Interviewer: The target is Protein FAM136A: MEEQRKRVEDHMTKMVEEIDKMYLRKMQRDMHKCAAQCCENESYSIQKVHTCVENCSSSLNKAQQYVQGEFERIQNRLQRCIMECNDNIKDKMGPNPTQIEVDRYSEEFEKCATKCVDSYCELLPSLEKTMKKVLSKNEFS

The starting binder is: MKKSKLEKYEEKRREFFRLDREFKRAAKKSKEAKKAGASVAVKQALFLREVKIFKALIKVLLS

Here is the predicted structure of the unmutated complex.
């Protein structure tokens, strides 16, 4: 199962890094530029500067919430899929499995978990494409 | 003395439920931080912690 674990980790890391580099990091840069401009206005009261700076983070906050929500959703889906594999095998094994039964059910688990990983890896390109489309429009601002 | 496959299975199941509780707690902290208006840096750190716990969950489930 180490190969399947590496597939999941590599795909997740690649997608997180790509979304950050293409969208979230740029929005963070823009937020900091906006905040610097708020601080340069010498006519602002202390409270006006604070409100100005708070408003600079709106787009980034919405984008981060969207990205995090999508990652949590897909992570939960994979976790549930693999956990169902474990529960089904436990139900078949019963309380006193023979060594042959343990070996057979171990193989059955690996096949079931591999299908979960395959489905997860197949879903990610579509999810990433959708996220890029949403983040490009920045409709949350 | 080596652990049987059944003992390893039971240990994985116990560790999975422990990590699942930690993942749910981390997600709750992220939601609370959003409601409290925490800084972007704090929210990003909490998200990266969720990702770390998720990787540990997958390591257990697929080990």
């Amino acid at each position: 199962m180490e190969e399947q674990r590496k597939r999941v980790e590599d795909h997740m890391t690649k997608m997180v890094e790509e979304i950050d580099k293409m969208y979230l990091r740029k929005m963070q840069r823009d937020m900091h530029k906006c905040a610097a401009q708020c601080c340069e206005n010498e006519s602002y009261s202390i409270q006006k500067v604070h409100t100005c700076v708070e408003n600079c983070s709106s787009s980034l906050n919405k984008a981060q919430q969207y990205v995090q929500g999508e990652f949590e959703r897909i992570q939960n889906r994979l976790q549930r899929c693999i956990m169902e594999c474990n529960d089904n095998i436990k139900d078949k094994m019963g309380p006193n499995p023979t060594q042959i039964e343990v070996d057979r059910y171990s193989e059955e688990f690996e096949k079931c978990a591999t299908k979960c990983v395959d489905s997860y890896c197949e879903l990610l390109p579509s999810l990433e494409k959708t996220m890029k489309k949403v983040l490009s429009k920045n409709e949350f601002s | 003395m080596k652990k049987s496959k059944l003992e390893k299975y039971e240990e994985k199941r116990r560790e999975f439920f422990r990590l699942d509780r930690e993942f749910k707690r981390a997600a709750k902290k992220s939601k609370e931080a959003k409601k409290a208006g925490a800084s972007v840096a704090v929210k990003q750190a909490l998200f990266l912690r969720e990702v770390k716990i998720f990787k540990a969950l997958i390591k257990v489930l697929l080990s």

All structures and outcomes here are computed predictions, not measurements.

The first step is L62H. On the binder's second helix, L62 rests against target M1, Q4 and R5. Does histidine push predicted affinity up or down?

Designer: Neither direction, it seems, so leucine stays. H62 touches target R5 and V117. Elsewhere, binder K12 gains a salt bridge to target E110 while binder K5 loses one to target D103, so the changes may cancel.

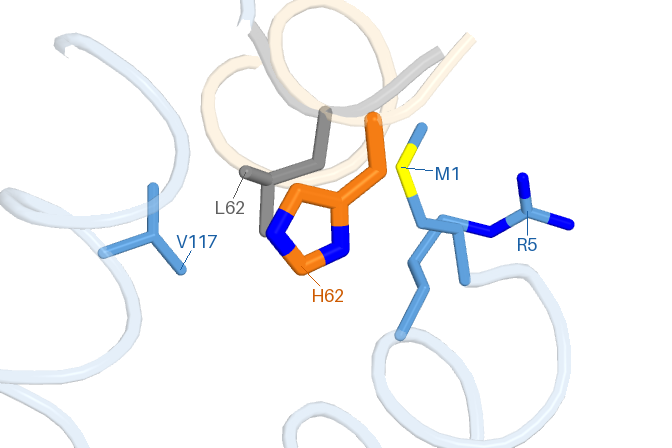
L62H beside target M1, R5 and V117, with the old binder laid onto the new pose, the old side chain gray, the new one orange and target residues blue. These views use one predicted model apiece and draw its polar contacts as dashes; a bond that most other predictions lack is treated as absent in the text.

Interviewer: D20, on the binder's first helix, hydrogen-bonds to target Q79. Is D20Y worth synthesizing if my goal is tighter binding?

Designer: No, it is predicted to bind worse. The variant has no reliable placement on the target, so I can only suggest that a bulky ring replaces that short polar link poorly.

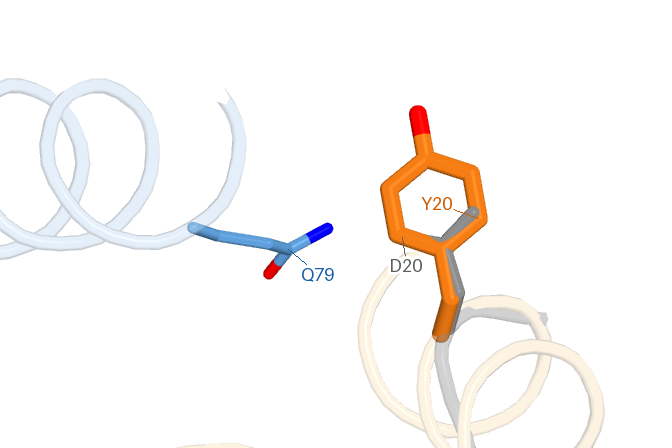
D20Y near target Q79, with the variant laid onto the earlier design's pose.

Interviewer: Binder F47, on the second helix, lies against target Q68 and F71. Would F47I tighten or loosen the modelled grip?

Designer: Loosen it, by prediction, and the binding arrangement becomes uncertain. A branched isoleucine probably cannot reproduce the broad contact between two aromatic rings.

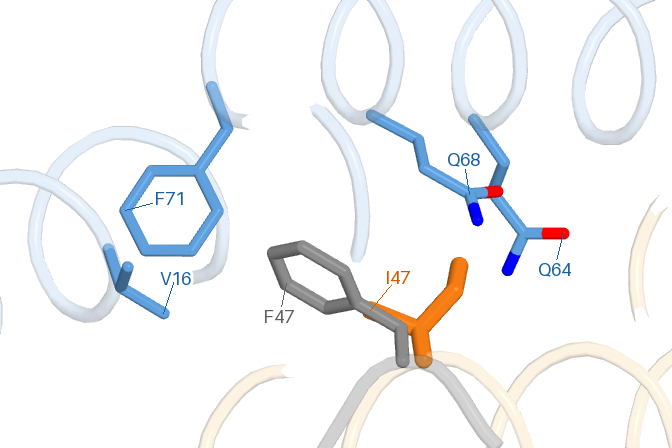
F47I with target V16, Q64, Q68 and F71.

Interviewer: Further along that helix, F54 contacts target M12 and Q75. Which way does F54L move affinity?

Designer: Far down, in the prediction. No dependable pose emerges, so contacts cannot explain the drop. Simply keeping this position hydrophobic is apparently not enough.

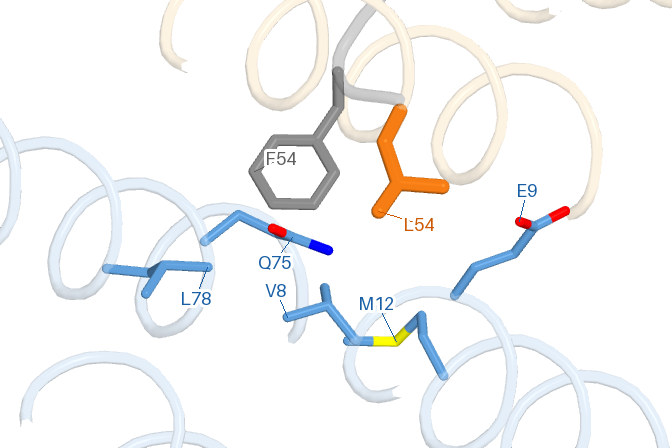
F54L with target V8, E9, M12, Q75 and L78.

Interviewer: F54A replaces the same ring beside target M12 and Q75 with a methyl group. Is that worth making?

Designer: Yes, likely worth it: predicted binding is far better, and this becomes the working design. A54 keeps both neighbours and adds target F71. Binder F23 also reaches that ring, and binder L61 meets target Q79, although a few other contacts go. Alanine may let the helices seat more closely, but size cannot be the whole story, since leucine fares worse than phenylalanine.

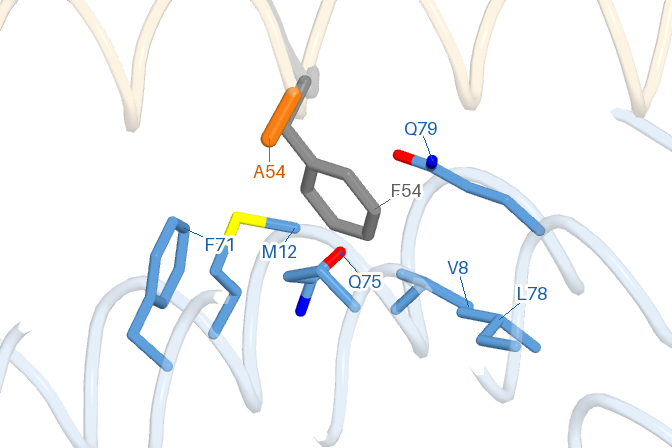
F54A with target V8, M12, F71, Q75, L78 and Q79.

Interviewer: On the binder's first helix, K12 only grazes target M83, N86 and F109. Would K12H tighten or loosen the hold?

Designer: Loosen it, the prediction says. H12 makes no consistent contact with the target. Losing the positive charge may matter, but such sparse contacts leave the cause open.

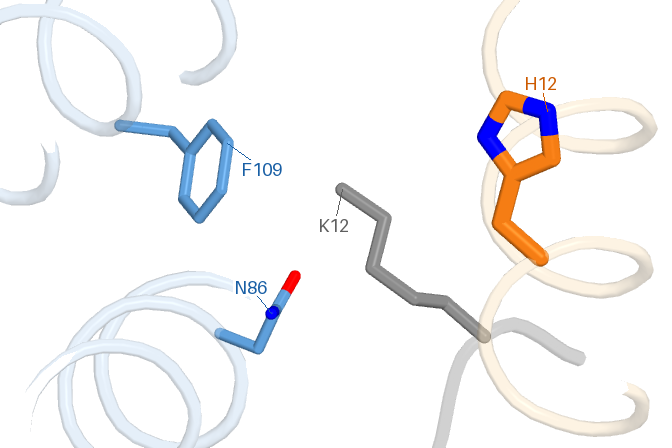
K12H with target N86 and F109.

Interviewer: Binder K55, on the second helix, leans on target M12 and hydrogen-bonds to target T13. Does K55A send affinity up or down?

Designer: Predicted affinity falls sharply, and the binder has no convincing placement. Alanine lacks both the long stem and the charged tip, so it presumably gives up packing and the hydrogen bond together.

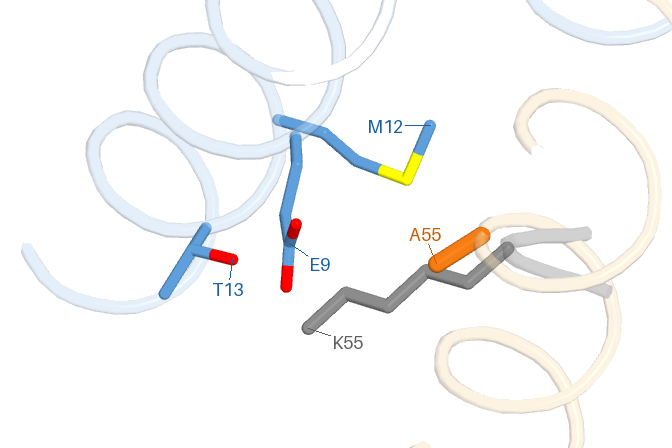
K55A with target E9, M12 and T13.

Interviewer: Would K55Y merit synthesis, with tyrosine where lysine meets target M12 and T13?

Designer: No, it is expected to bind far worse. Y55 touches target M12 and E9 and hydrogen-bonds to the latter, but the bond to target T13 is gone. Both replacements suggest that this site favors lysine's flexible reach and its positive charge near an acidic residue.

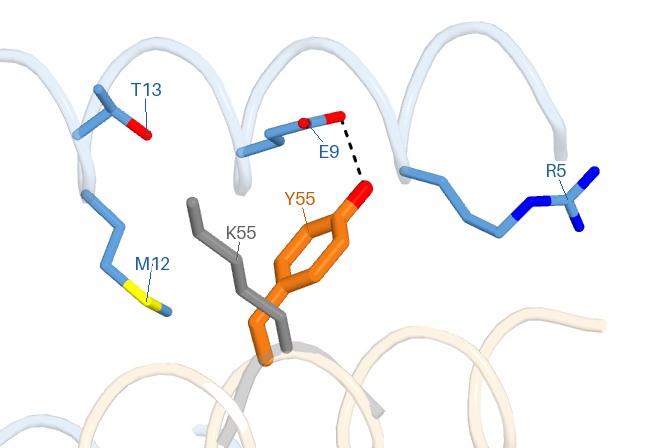
K55Y with target R5, E9, M12 and T13.

Interviewer: E50, on the binder's second helix, contacts target Q68 and E72, hydrogen-bonding to the first and sharing the second's negative charge. Does E50N make the grip tighter or looser?

Designer: Looser, as modelled. N50 only skims target Q68, F71 and E72. The shorter side chain loses the hydrogen bond and packing, which probably outweighs any relief from repulsion.

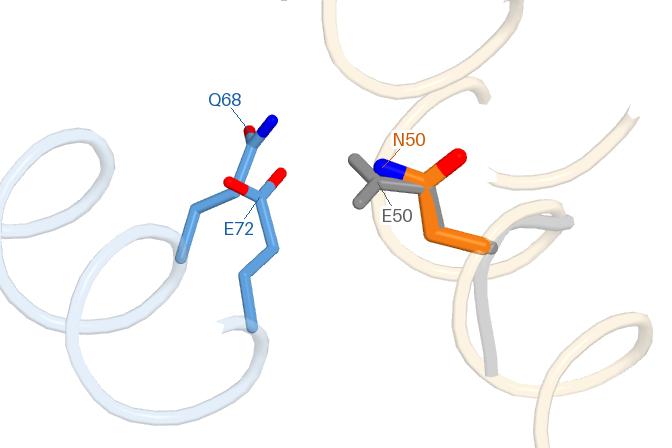
E50N with target Q68 and E72.

Interviewer: Binder A27, on the first helix, hardly reaches target Q68 and E72. I'd welcome your opinion on whether A27R raises or lowers affinity.

Designer: It lowers the computed affinity. R27 lies against target E72 and forms a salt bridge, so the contacts don't explain the loss. An exposed ion pair may not repay the cost of shedding water and restraining a long side chain.

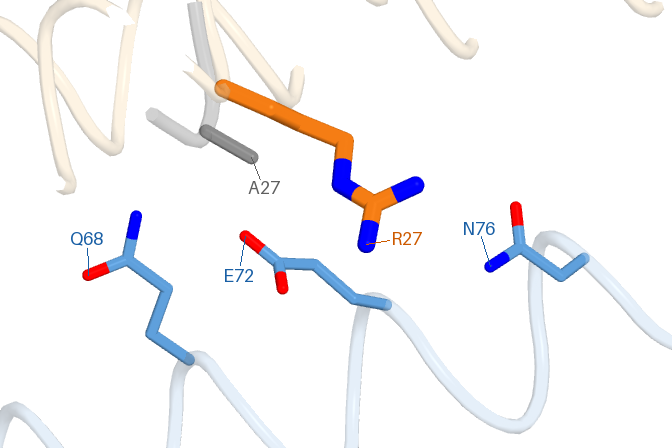
A27R with target Q68, E72 and N76.

Interviewer: One turn along, binder S30 just brushes target Q68 in the working design. Is S30W a variant to synthesize?

Designer: Likely yes. It is predicted to bind better and joins F54A in the working design. W30 spreads over target Q64, Q65 and Q68, while binder K43 gains packing and a hydrogen bond with target Q64. Though polar, glutamines offer methylene groups and flat amides, which plausibly make a good bed for the ring.

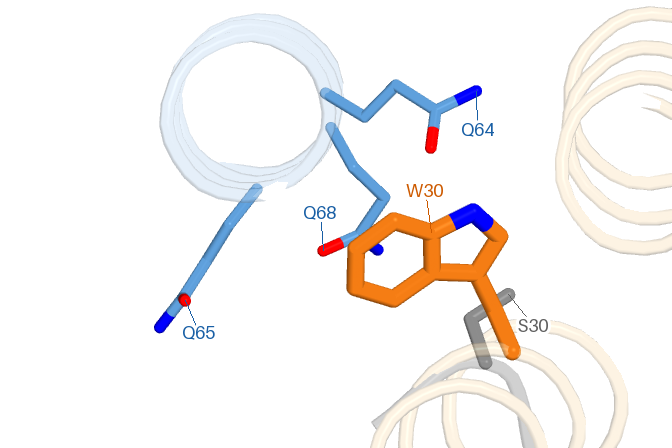
S30W with target Q64, Q65 and Q68.

Interviewer: Binder F47 now sits against target V16, Q68 and F71. Would F47V strengthen or weaken the hold?

Designer: Weaken it, according to the prediction. V47 manages only a glancing contact with target Q68, and binder V40, K43 and E50 each lose some packing. As with isoleucine, a smaller branched group seems unable to fill the ring's place.

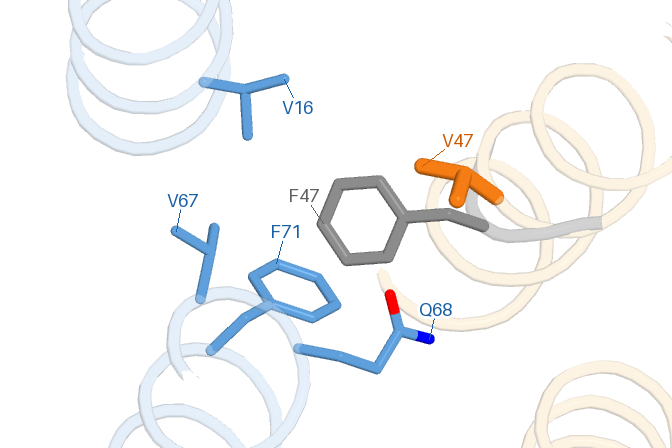
F47V with target V16, V67, Q68 and F71.

Interviewer: Near the end of the binder's second helix, L61 nestles against target Q79, I82 and M83. Up or down for L61R?

Designer: Steeply down in predicted affinity, with no trustworthy pose. The likely difficulty is putting a charge against a largely hydrophobic patch.

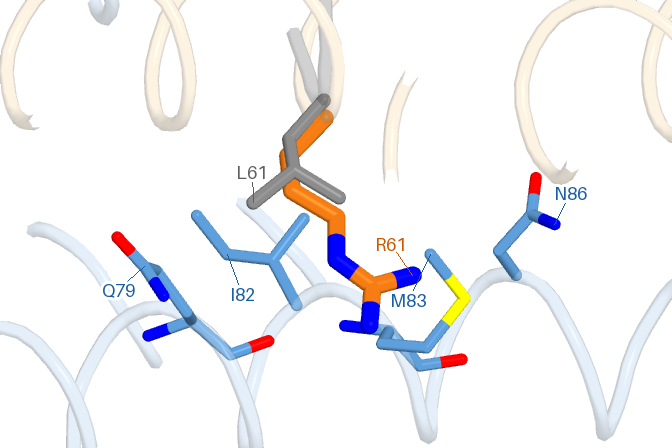
L61R near target Q79, I82, M83 and N86, with the variant laid onto the earlier design's pose.

Interviewer: Binder A54 touches target M12, F71 and Q75, with a backbone hydrogen bond to that glutamine. Is A54Q worth making for tighter binding?

Designer: No, modelled binding is much worse. Q54 keeps the same three neighbours, but the backbone bond disappears, and binder Y9 loses contacts with target N86, I89 and F109. Extra bulk here may shift the binder enough to disturb its other helix.

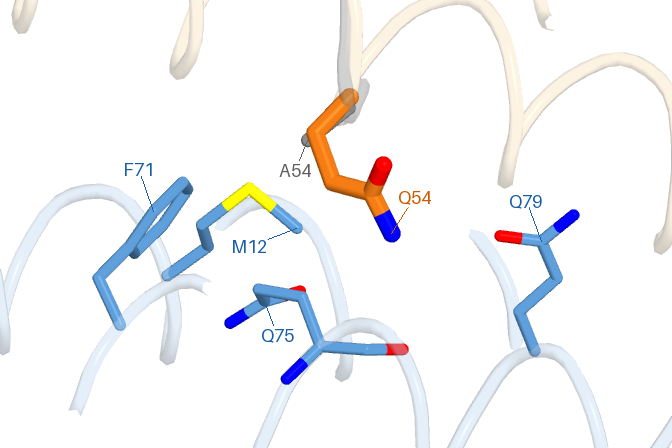
A54Q with target M12, F71, Q75 and Q79.

Interviewer: A54T puts a smaller polar group in alanine's place among target M12, F71 and Q75. Tighter or looser?

Designer: Much looser, by prediction. T54 also touches all three, yet lacks the backbone bond, and binder Y9 again loses contacts, here with target N86 and K90. I infer that alanine allows a fit that none of the larger residues tried can match.

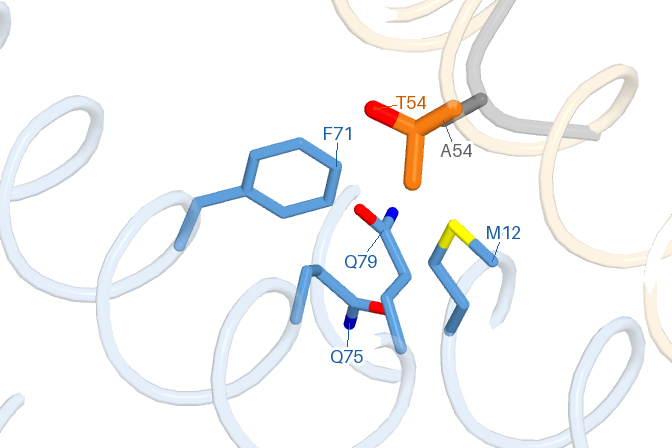
A54T with target M12, F71, Q75 and Q79.

Interviewer: Back at binder A27, on the fringe of target Q68 and E72, does A27S push affinity either way?

Designer: Neither way in the prediction, so alanine stays. S27 hydrogen-bonds to target E72, while binder E50 loses its packing against target Q68. As with arginine, a new polar contact brings no benefit, perhaps because water serves that glutamate equally well.

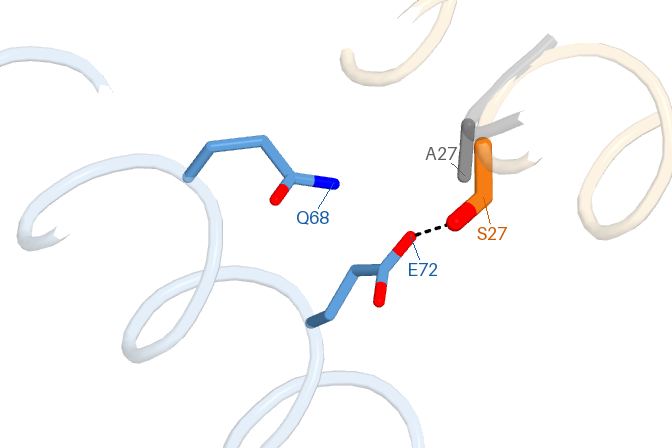
A27S with target Q68 and E72.

Interviewer: L57, on the binder's second helix, rests on target Q79. Does L57I deserve synthesis?

Designer: Probably, since predicted binding improves, and the working design takes this substitution. I57 touches the same target Q79, so the contacts offer no explanation. Branching nearer the backbone might give a snugger fit.

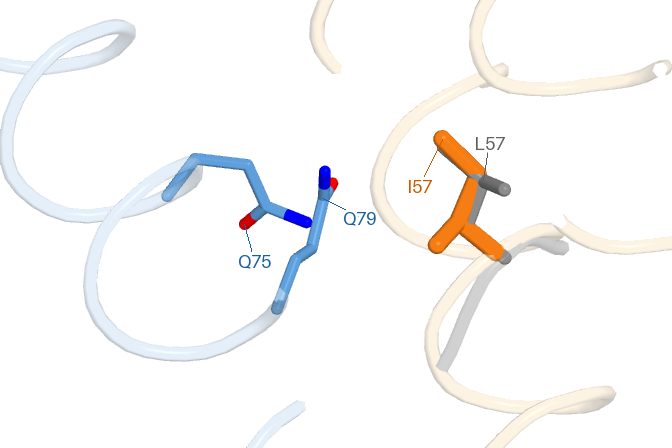
L57I with target Q75 and Q79.

Interviewer: On the binder's first helix, R13 contacts target M83 and forms a salt bridge with target D87, but sits near the target's positive K90. Would R13E tighten or loosen the grip?

Designer: Likely neither: computed binding is about the same, and the working design stands. E13 still touches target M83 and now pairs with target K90, but lies near target D87. Reversing the charge seems to leave one attraction and one repulsion, as before.

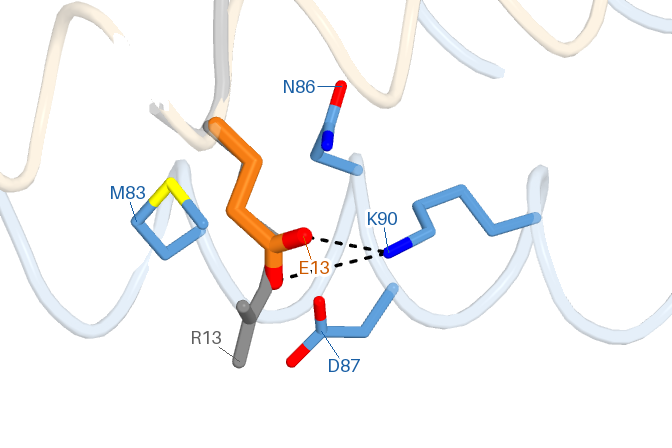
R13E with target M83, N86, D87 and K90.

Interviewer: And R13M, replacing that arginine beside target M83, D87 and K90: does affinity go up or down?

Designer: Up, as predicted by the model, so this step is carried forward. M13 settles against target I82, N86 and F109, while binder K5, L6 and Y9 rearrange their contacts. A flexible, neutral side chain probably avoids the charge conflict and reaches hydrophobic surface nearby.

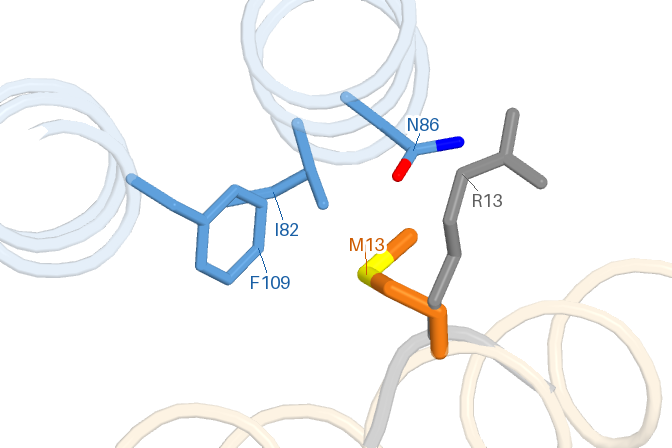
R13M near target I82, N86 and F109, with the old binder laid onto the new pose.

Interviewer: Which design comes out best overall?

Designer: The one combining R13M, S30W, F54A and L57I. It is predicted to bind far better than the start, and its interface is modelled with confidence.

Its sequence is: MKKSKLEKYEEKMREFFRLDREFKRAAKKWKEAKKAGASVAVKQALFLREVKIAKAIIKVLLS

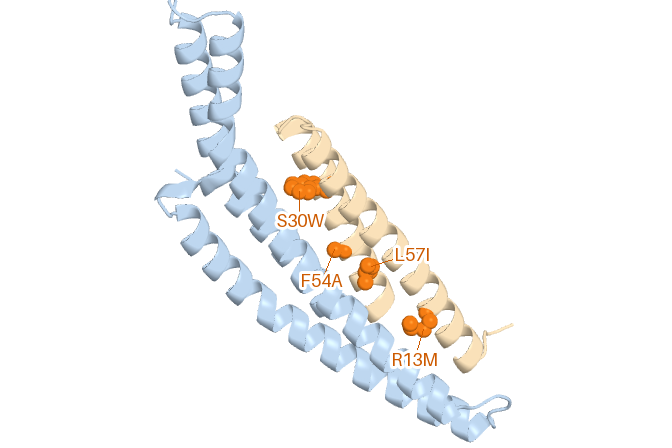
The whole final complex, with the target pale blue, the binder pale orange and the side chains that differ from the start as orange spheres.

Interviewer: What does this target want from a binder?

Designer: The predictions favor two helices with bulk in particular places. The largest gain comes from alanine at binder position 54, close against target F71 and Q75. Aromatic rings suit binder positions 47 and 30: phenylalanine against target V16 and F71, and tryptophan across target Q64, Q65 and Q68. Nonpolar side chains also suit the binder at M13 and L61, both beside target I82, and at I57, on target Q79.

Among polar residues, they favor keeping binder K55 for target T13, E50 for target Q68 and D20 for target Q79, along with binder K12, which pairs with target E110 in the final model. The binder tolerates histidine at 62 and serine at 27 without gain.

They argue most strongly against enlarging binder A54, replacing K55 or putting arginine at 61, and also against trading the ring at 47 for a smaller branched group. At binder positions 13 and 27, a new salt bridge or hydrogen bond alone does not improve predicted binding; the gains appear to come from nonpolar shapes that fit.